A binder for this site on L-threonylcarbamoyladenylate synthase, from the Patescibacteria group, faced a mixed chemical problem. The helices and loops presented aromatic rings among charged and polar groups, so nonpolar surface had to be covered without leaving its polar neighbors short of partners.

Target sequence: MEENQDKIIENLNSEGGVVVMPTDTIYGILGRAFDPKAVDKIYQIKKRTPDKPFIILIADISDLSKFSIQFSDTDKEIFYKIWPGPFSVEFEVNNETFTYRSFGKKLALRLPDNDLLREIIRHTGPLVAPSANLEGEPPAKNIEEAKEYFGDGVDMYVDNGEILEGEPSTLISLRNGEIKILRQGRGVLEL

The starting binder was a 116-residue nanobody: QVQLVESGGGLVQPGGRLRLSCAASGFSGPILVAQWYRQSPGTERELVAAILIGDGKTDYGDSVKGRFTISRDNAKTTVYLEMNSLKPEDTATYYCSAVDNRSQYWGRGTQVTVSS

This is the structural model for those sequences.
């Protein structure tokens, strides 16, 4: 994956650019979060309904301000404890302002525990990164399965072998220090 | 080369009004989102207002809803913050921010002081 870093960045930075690659959890289908053509293309090729938002990967906690997200000092202390890590945090936002698909004015972000992925994001900006599968189907474990799902609809496939025990992130909501687990995944809260 | 220059800050009495301006220059591509943040000594920066430059949609921090209005000029190079019914709690350094497809940029800030 590291030998392909510049090529991944080039494809993602192209207008409408979409890349299938491993993430910190499973194989994902990635596009720039601020590129509406890429986001719409991913919804179309996944056959996902427009009302189901994608999780967005960020490189630094400071990236939250790009989405105009508000949070308390107490919430920020929790971010430093869980990130980088296998936690996605759901925030309430006015998604209509930022061209993202939201689920009830909500936006889910993760700062992944993967140095290469964070470095890519520093050069592309935040990335949507849903699992590499058609809606309702199992996540691709390898590039061959991803190609069966998406064919030539993806600009680049990054092969890093088979992900045998991939598990999605733990999804939480956070309000003034109050944590609610919305979906238990790989991340375990020790609070 | 990217510059964001705030102006329009100053001293004002409670209940007064101010208009802040942020002039943007040196961007190589389109600005997607413009924002106003504020910070008082000893606190974190907090979001005041945001505008999506392309379609003009806005969002506001809870403490300023109904009192402040963010807008932009037709050339989309200047962003404004109209501040009405100012309170002592609004005293802060106000920072303009702009987001393009890769980065977020910040101005140097302009001071607003609300005091009798």
């Amino acid at each position: 994956m590291e030998e392909n870093q510049d090529k991944i960045i080039e494809n993602l930075n192209s207008e409408g650019g979409v890349v299938v690659m491993p993430t910190d959890t499973i194989y994902g289908i990635l596009g720039r979060a601020f590129d509406p053509k890429a986001v719409d293309k991913i919804y179309q090729i996944k056959k996902r309904t427009p009302d189901k938002p994608f999780i967005i990967l960020i490189a630094d906690i400071s990236d939250l301000s790009k989405f105009s997200i508000q949070f308390s000092d107490t919430d920020k202390e929790i971010f430093y404890k869980i990130w980088p890590g296998p936690f996605s945090v759901e925030f309430e936002v006015n998604n209509e302002t930022f061209t993202y698909r939201s689920f009830g004015k909500k936006l889910a972000l993760r700062l992944p525990d993967n140095d290469l992925l964070r470095e890519i994001i520093r050069h592309t900006g935040p990335l949507v990164a849903p699992s590499a599968n058609l809606e309702g189907e199992p996540p691709a474990k390898n590039i061959e399965e991803a190609k069966e799902y998406f064919g030539d609809g993806v600009d680049m496939y990054v092969d890093n072998g088979e992900i045998l025990e991939g598990e999605p992130s733990t999804l939480i909501s956070l309000r003034n220090g109050e944590i609610k687990i919305l979906r238990q995944g790989r991340g375990v809260l020790e609070l | 080369q990217v510059q964001l220059v705030e102006s329009g800050g100053g001293l004002v009495q409670p209940g007064g009004r101010l208009r802040l301006s942020c002039a943007a220059s040196g961007f190589s591509g389109p600005i997607l989102v413009a924002q106003w943040y504020r910070q008082s000594p000893g606190t974190e920066r907090e979001l005041v207002a945001a505008i999506l430059i392309g379609d003009g949609k806005t969002d506001y921090g809870d403490s300023v809803k109904g009192r402040f209005t963010i807008s932009r000029d037709n050339a989309k190079t200047t962003v404004y913050l109209e501040m009405n019914s100012l309170k002592p709690e609004d005293t802060a350094t106000y920072y303009c921010s702009a987001v393009d497809n890769r980065s977020q940029y910040w101005g140097r800030g302009t001071q607003v002081t609300v005091s009798s």

Numbering is sequential along each chain and follows no antibody scheme. All structures were computed, and every verdict on binding was a prediction drawn from a modeled interface, not a measurement. Each trial altered the reference, meaning the best design up to that point.

## Trial 1: L32D, K57R, S103D

With L32D, K57R and S103D, computed binding went up sharply. In the binder's first recognition loop, CDR1, L32 had rested against target F34; aspartate kept that contact and added a salt bridge to target R32. In CDR2, K57 had only grazed target E96 and T97, whereas arginine lay against target Y100, a pairing that suits its flat, charged end. Binder position 103 remained peripheral.

The nanobody shifted, losing the salt bridge from its E44 to target K76 but bringing its V33 onto target F34. The new pairings plausibly helped, although no substitution was isolated. All three were carried forward.

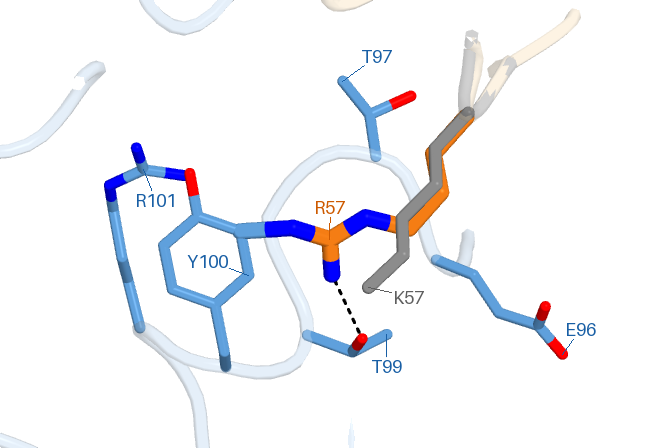
K57R is shown near target E96, T97 and Y100, with the old binder laid onto the new pose, the old side chain gray, the new one orange and target residues blue. Dashes in these pictures mark polar contacts in a single prediction; the text goes by what most predictions agree on, which may be fewer bonds.

## Trial 2: D32G, R57W, D59N

The combination D32G, R57W and D59N was predicted to be severely damaging. Glycine surrendered both target R32 and F34, and tryptophan met target E96 instead of Y100. Binder D59 had hydrogen-bonded to target N95 and T97, but asparagine merely touched T97. The loss of several polar links probably contributed, and the reference stood.

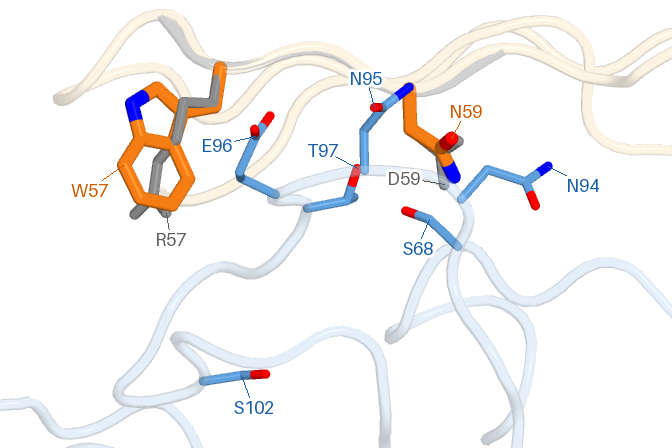
D59N and R57W appear in overlaid poses beside target N94, N95, E96 and T97.

## Trial 3: L52T, D55I, R102S

A variant bearing L52T, D55I and R102S was expected to be a much weaker binder and was dropped. In the reference, binder L52 had contacted target F34, T97 and Y100, binder R102 had leaned on target H123, and binder D55 had been marginal. The variant could not be placed reliably, so its contacts were unknown. Threonine and serine may have been too small to cover those rings.

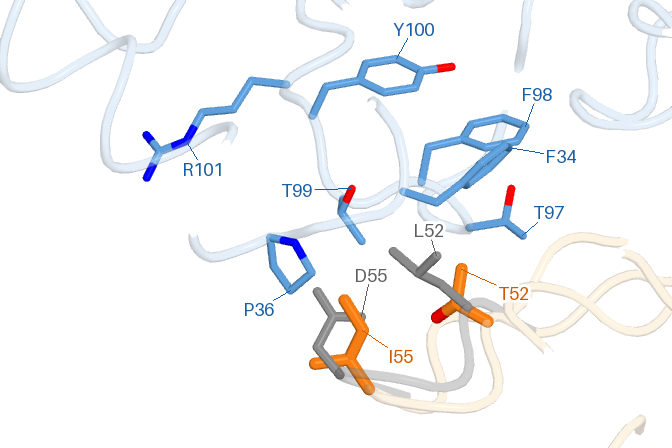
L52T and D55I are drawn with target F34, P36, T97 and Y100.

## Trial 4: D59L, N101T, D103Q

Computed binding went down steeply after D59L, N101T and D103Q. In CDR3, binder N101 had hydrogen-bonded to target N13 and, backbone to backbone, to T124 and G125; threonine only brushed target R32. Leucine at binder position 59 still touched target N95 but lost the hydrogen bond, and binder Q103 found no lasting partner. Missing hydrogen bonds offered a likely explanation. The reference was retained.

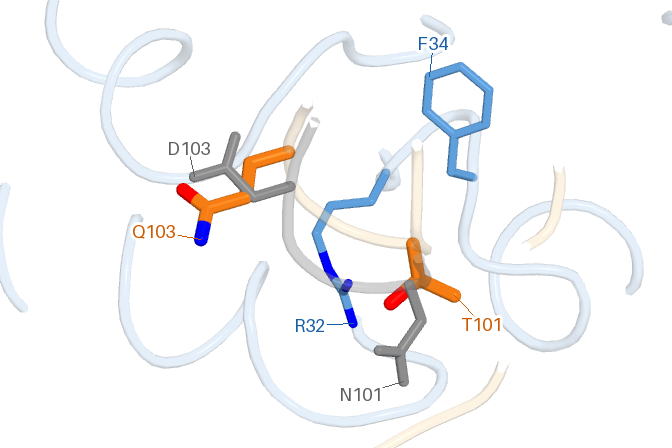
N101T and D103Q are seen in overlaid poses near target R32 and F34.

## Trial 5: A34G, G54A

Together, A34G and G54A were predicted to be advantageous. Binder position 34 made no steady contact in either form. At position 54, the added methyl group reached target P36, whose nonpolar ring suits such a partner, and binder N101 gained a hydrogen bond to the backbone of target H123. The extra packing may have helped, although an indirect effect of A34G remained possible. Both entered the reference.

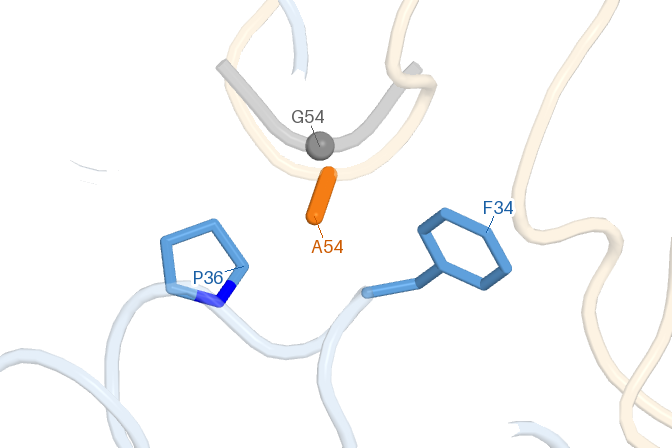
G54A is shown beside target F34 and P36.

## Trial 6: D32Y, D55A

D32Y with D55A sent computed binding far down. Tyrosine lay against target F34 and P36 and hydrogen-bonded to the F34 backbone, but forfeited the salt bridge to target R32. Alanine lost the contact that binder D55 had made with target P36. As the nanobody moved, its V33 and L52 left target F34, so the added ring apparently failed to repay what was lost. Neither substitution was kept.

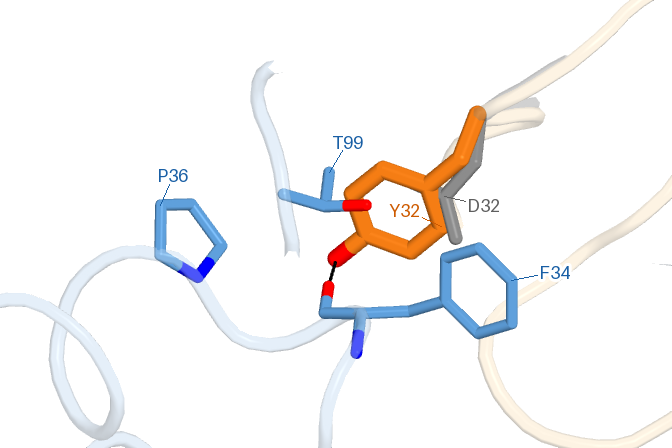
D32Y appears in overlaid poses with target F34, P36 and T99.

## Trial 7: D32L, R57T, D103T

Introducing D32L, R57T and D103T was predicted to be highly damaging. Leucine preserved contact with target F34 but could not pair with the charge of target R32. Binder T57 gave up target Y100 and scarcely reached T97, while binder T103 had no stable contact. The pose shifted, and the restored salt bridge between binder E44 and target K76 evidently did not compensate. The reference stayed.

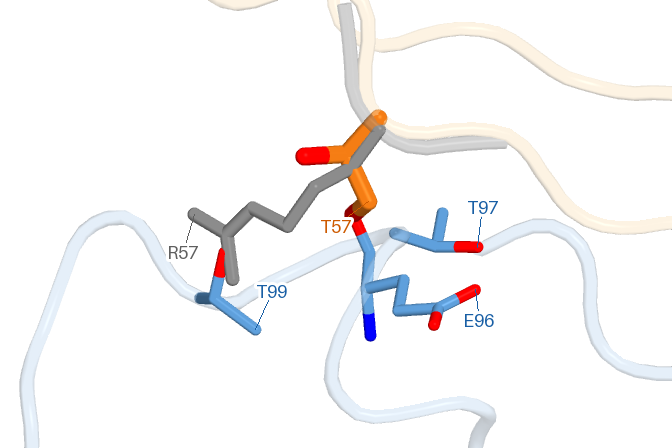
R57T is drawn in overlaid poses near target E96, T97 and T99.

## Trial 8: L52M, A54Y

The design with L52M and A54Y was expected to be a far weaker binder and was set aside. Methionine settled on target F98 rather than F34, and tyrosine lost alanine's contact with target P36. Binder T58 also lost its backbone hydrogen bond to target T97. Shape seemed to matter here beyond hydrophobicity alone.

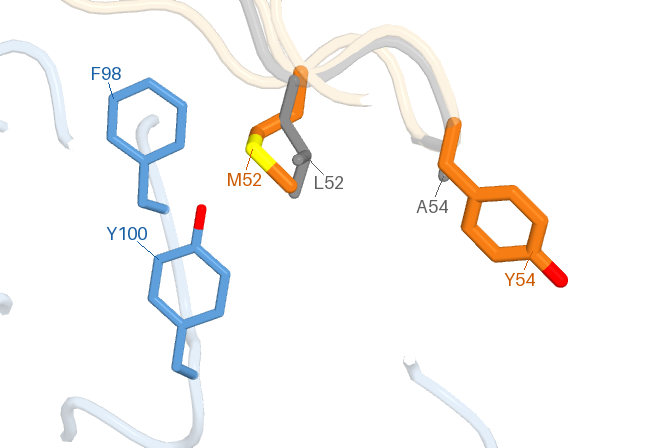
L52M and A54Y are shown in overlaid poses with target F98 and Y100.

## Trial 9: D32A, D103T

After D32A and D103T, computed binding went down, leaving the reference in place. Alanine still touched target F34 but offered no charge to target R32, while threonine, like aspartate before it, hardly reached target K66. The missing salt bridge was the likelier cause, although binder L52 and A54 also slipped off target F34 and P36.

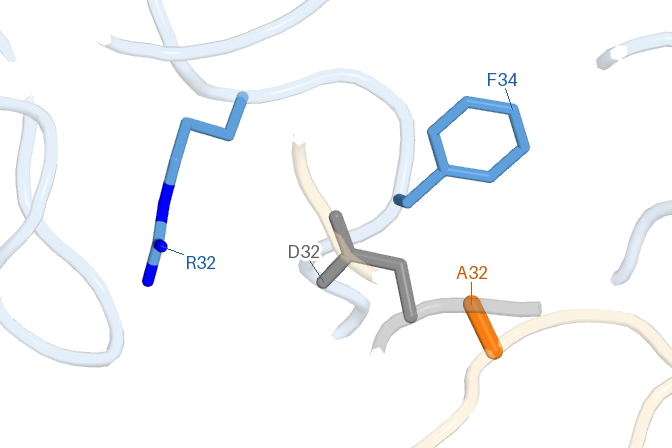
D32A is seen beside target R32 and F34.

## Trial 10: I53F, D103S

I53F and D103S gave a design expected to be a stronger binder. Neither isoleucine nor phenylalanine at binder position 53 steadily touched the target, and the restored serine at 103 only skimmed target K66, as aspartate had. The contacts did not explain the gain. Both substitutions were carried forward.

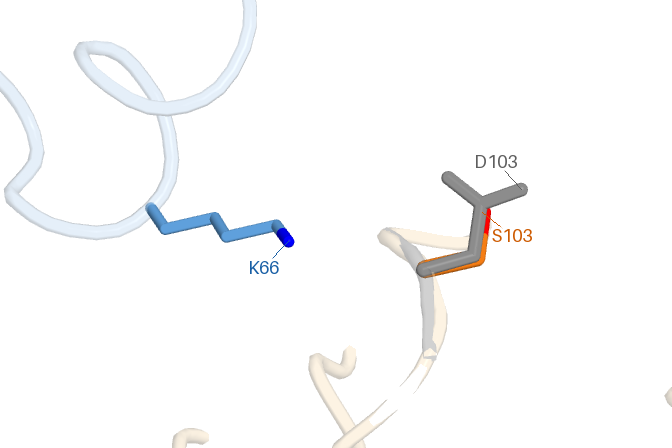
D103S is drawn near target K66.

## Trial 11: D32S, L52Q, D55W

The set D32S, L52Q and D55W was predicted to be very damaging and was not adopted. Serine lost the salt bridge to target R32 and most contact with F34. Glutamine left target F34 and P36 for T97, and tryptophan exchanged target P36 for Y100. The pose shifted, perhaps because these substitutions loosened the hold on that nonpolar patch.

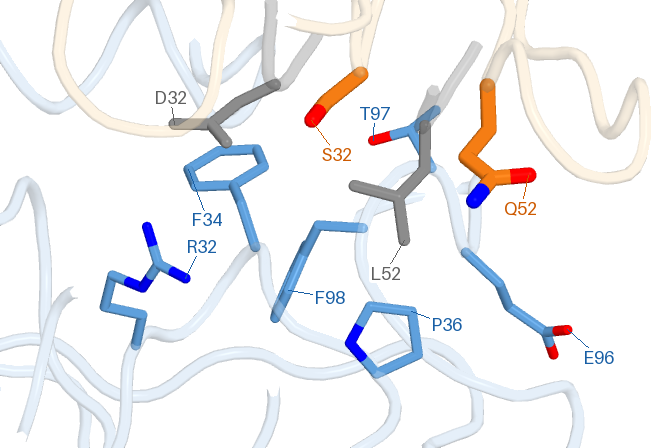
L52Q and D32S appear with target R32, F34, P36 and T97.

## Trial 12: L52V, R57V

Computed binding went down with L52V and R57V. Binder V52 contacted target F98 and Y100 in place of F34 and P36, while binder V57 met target F98 instead of Y100. The shorter side chains thus found aromatic partners, but apparently less useful arrangements, and the hydrogen bond from binder T58 to target T97 disappeared. The reference was unchanged.

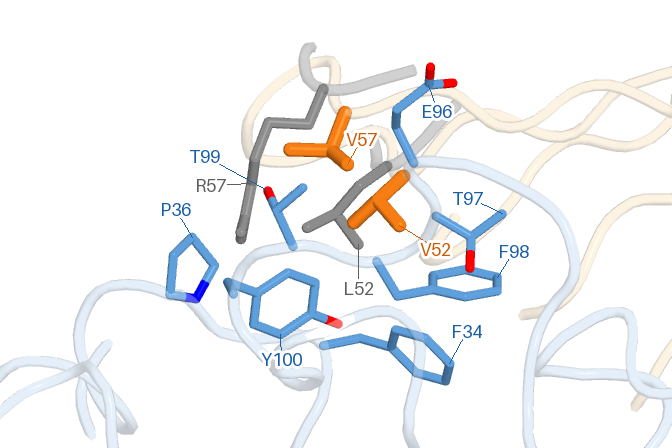
L52V and R57V are shown among target F34, P36, F98 and Y100.

## Trial 13: L52F, D59S

Pairing L52F with D59S was expected to yield a much weaker binder. Phenylalanine kept target F34 and P36 and added T97, F98 and Y100; serine kept a hydrogen bond to target N95 and added one to T97. However, binder A50 lost target F98, and binder T58 lost its bond to target T97. The larger ring may have displaced its neighbors, though the contacts explained so large a loss poorly. The pair was discarded.

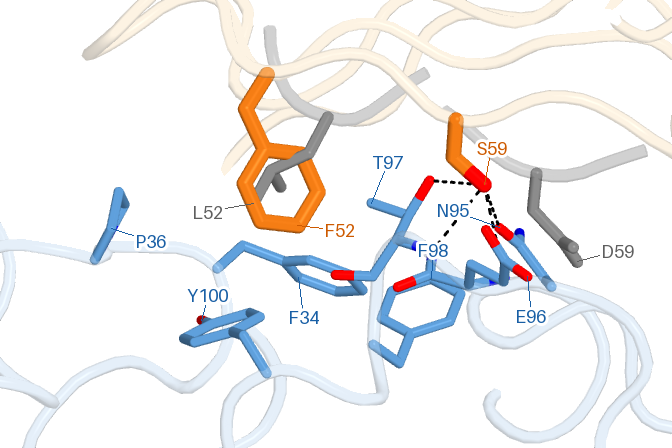
L52F and D59S are drawn with target F34, P36, N95, T97 and F98.

## Trial 14: D32L, A54G, S103G

Taken together, D32L, A54G and S103G were predicted to be strongly damaging, and the reference held. They removed the charge facing target R32, the methyl group on target P36 and a serine that scarcely met target K66. No dependable pose emerged, so blaming the first two losses remained an inference.

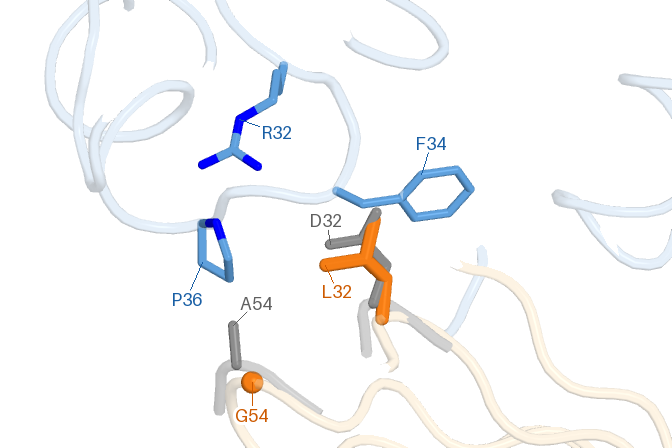
D32L and A54G appear near target R32, F34 and P36.

## Trial 15: V33S, L52F

With V33S and L52F, computed binding went down greatly, and neither was kept. Binder V33 had bridged target F34 and F98, while binder L52 had covered target F34 and P36. The variant's placement was too uncertain to assign contacts. A small polar serine probably suited those rings poorly, but phenylalanine may have shared the blame.

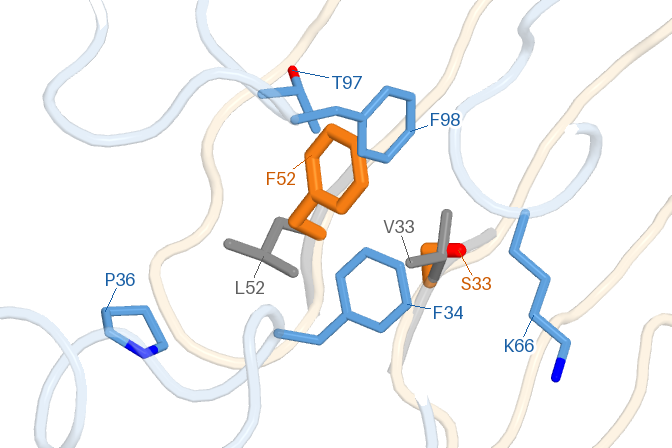
L52F and V33S are shown with target F34, P36 and F98, the variant laid onto the earlier design's pose.

## What the predictions favored

The best design came from trial 10 and was expected to be a far stronger binder than the start. It carried L32D, A34G, I53F, G54A and K57R.

Final sequence: QVQLVESGGGLVQPGGRLRLSCAASGFSGPIDVGQWYRQSPGTERELVAAILFADGRTDYGDSVKGRFTISRDNAKTTVYLEMNSLKPEDTATYYCSAVDNRSQYWGRGTQVTVSS

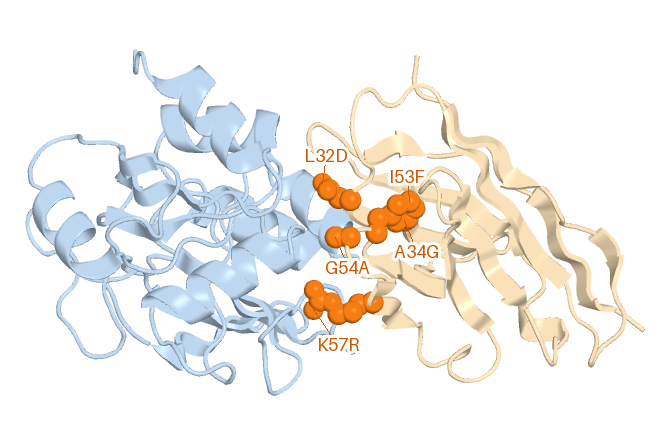
The whole final complex is shown with the target pale blue, the binder pale orange and side chains that differ from the start as orange spheres.

The predictions favored aspartate at binder position 32, pairing with target R32 while touching F34. Beside it, they favored modest aliphatic side chains: binder V33 on target F34 and F98, binder L52 on target F34 and P36, and binder A54 on target P36. Arginine at binder position 57 supplied a partner for target Y100.

Hydrogen bonds surrounded this patch. Binder Q35 and Q104 engaged target S65, binder T58 and D59 held target T97 and N95, and binder N101 reached target N13, H123 and G125. Binder G34 and F53 accompanied gains without any evident interface role.

Because substitutions always came in groups, these preferences remained inferences. The predictions argued against removing the charge at binder position 32, replacing leucine at 52, putting bulk at 54, shortening 57, or stripping the hydrogen-bonding groups from 59 and 101, even when a replacement touched more of the target.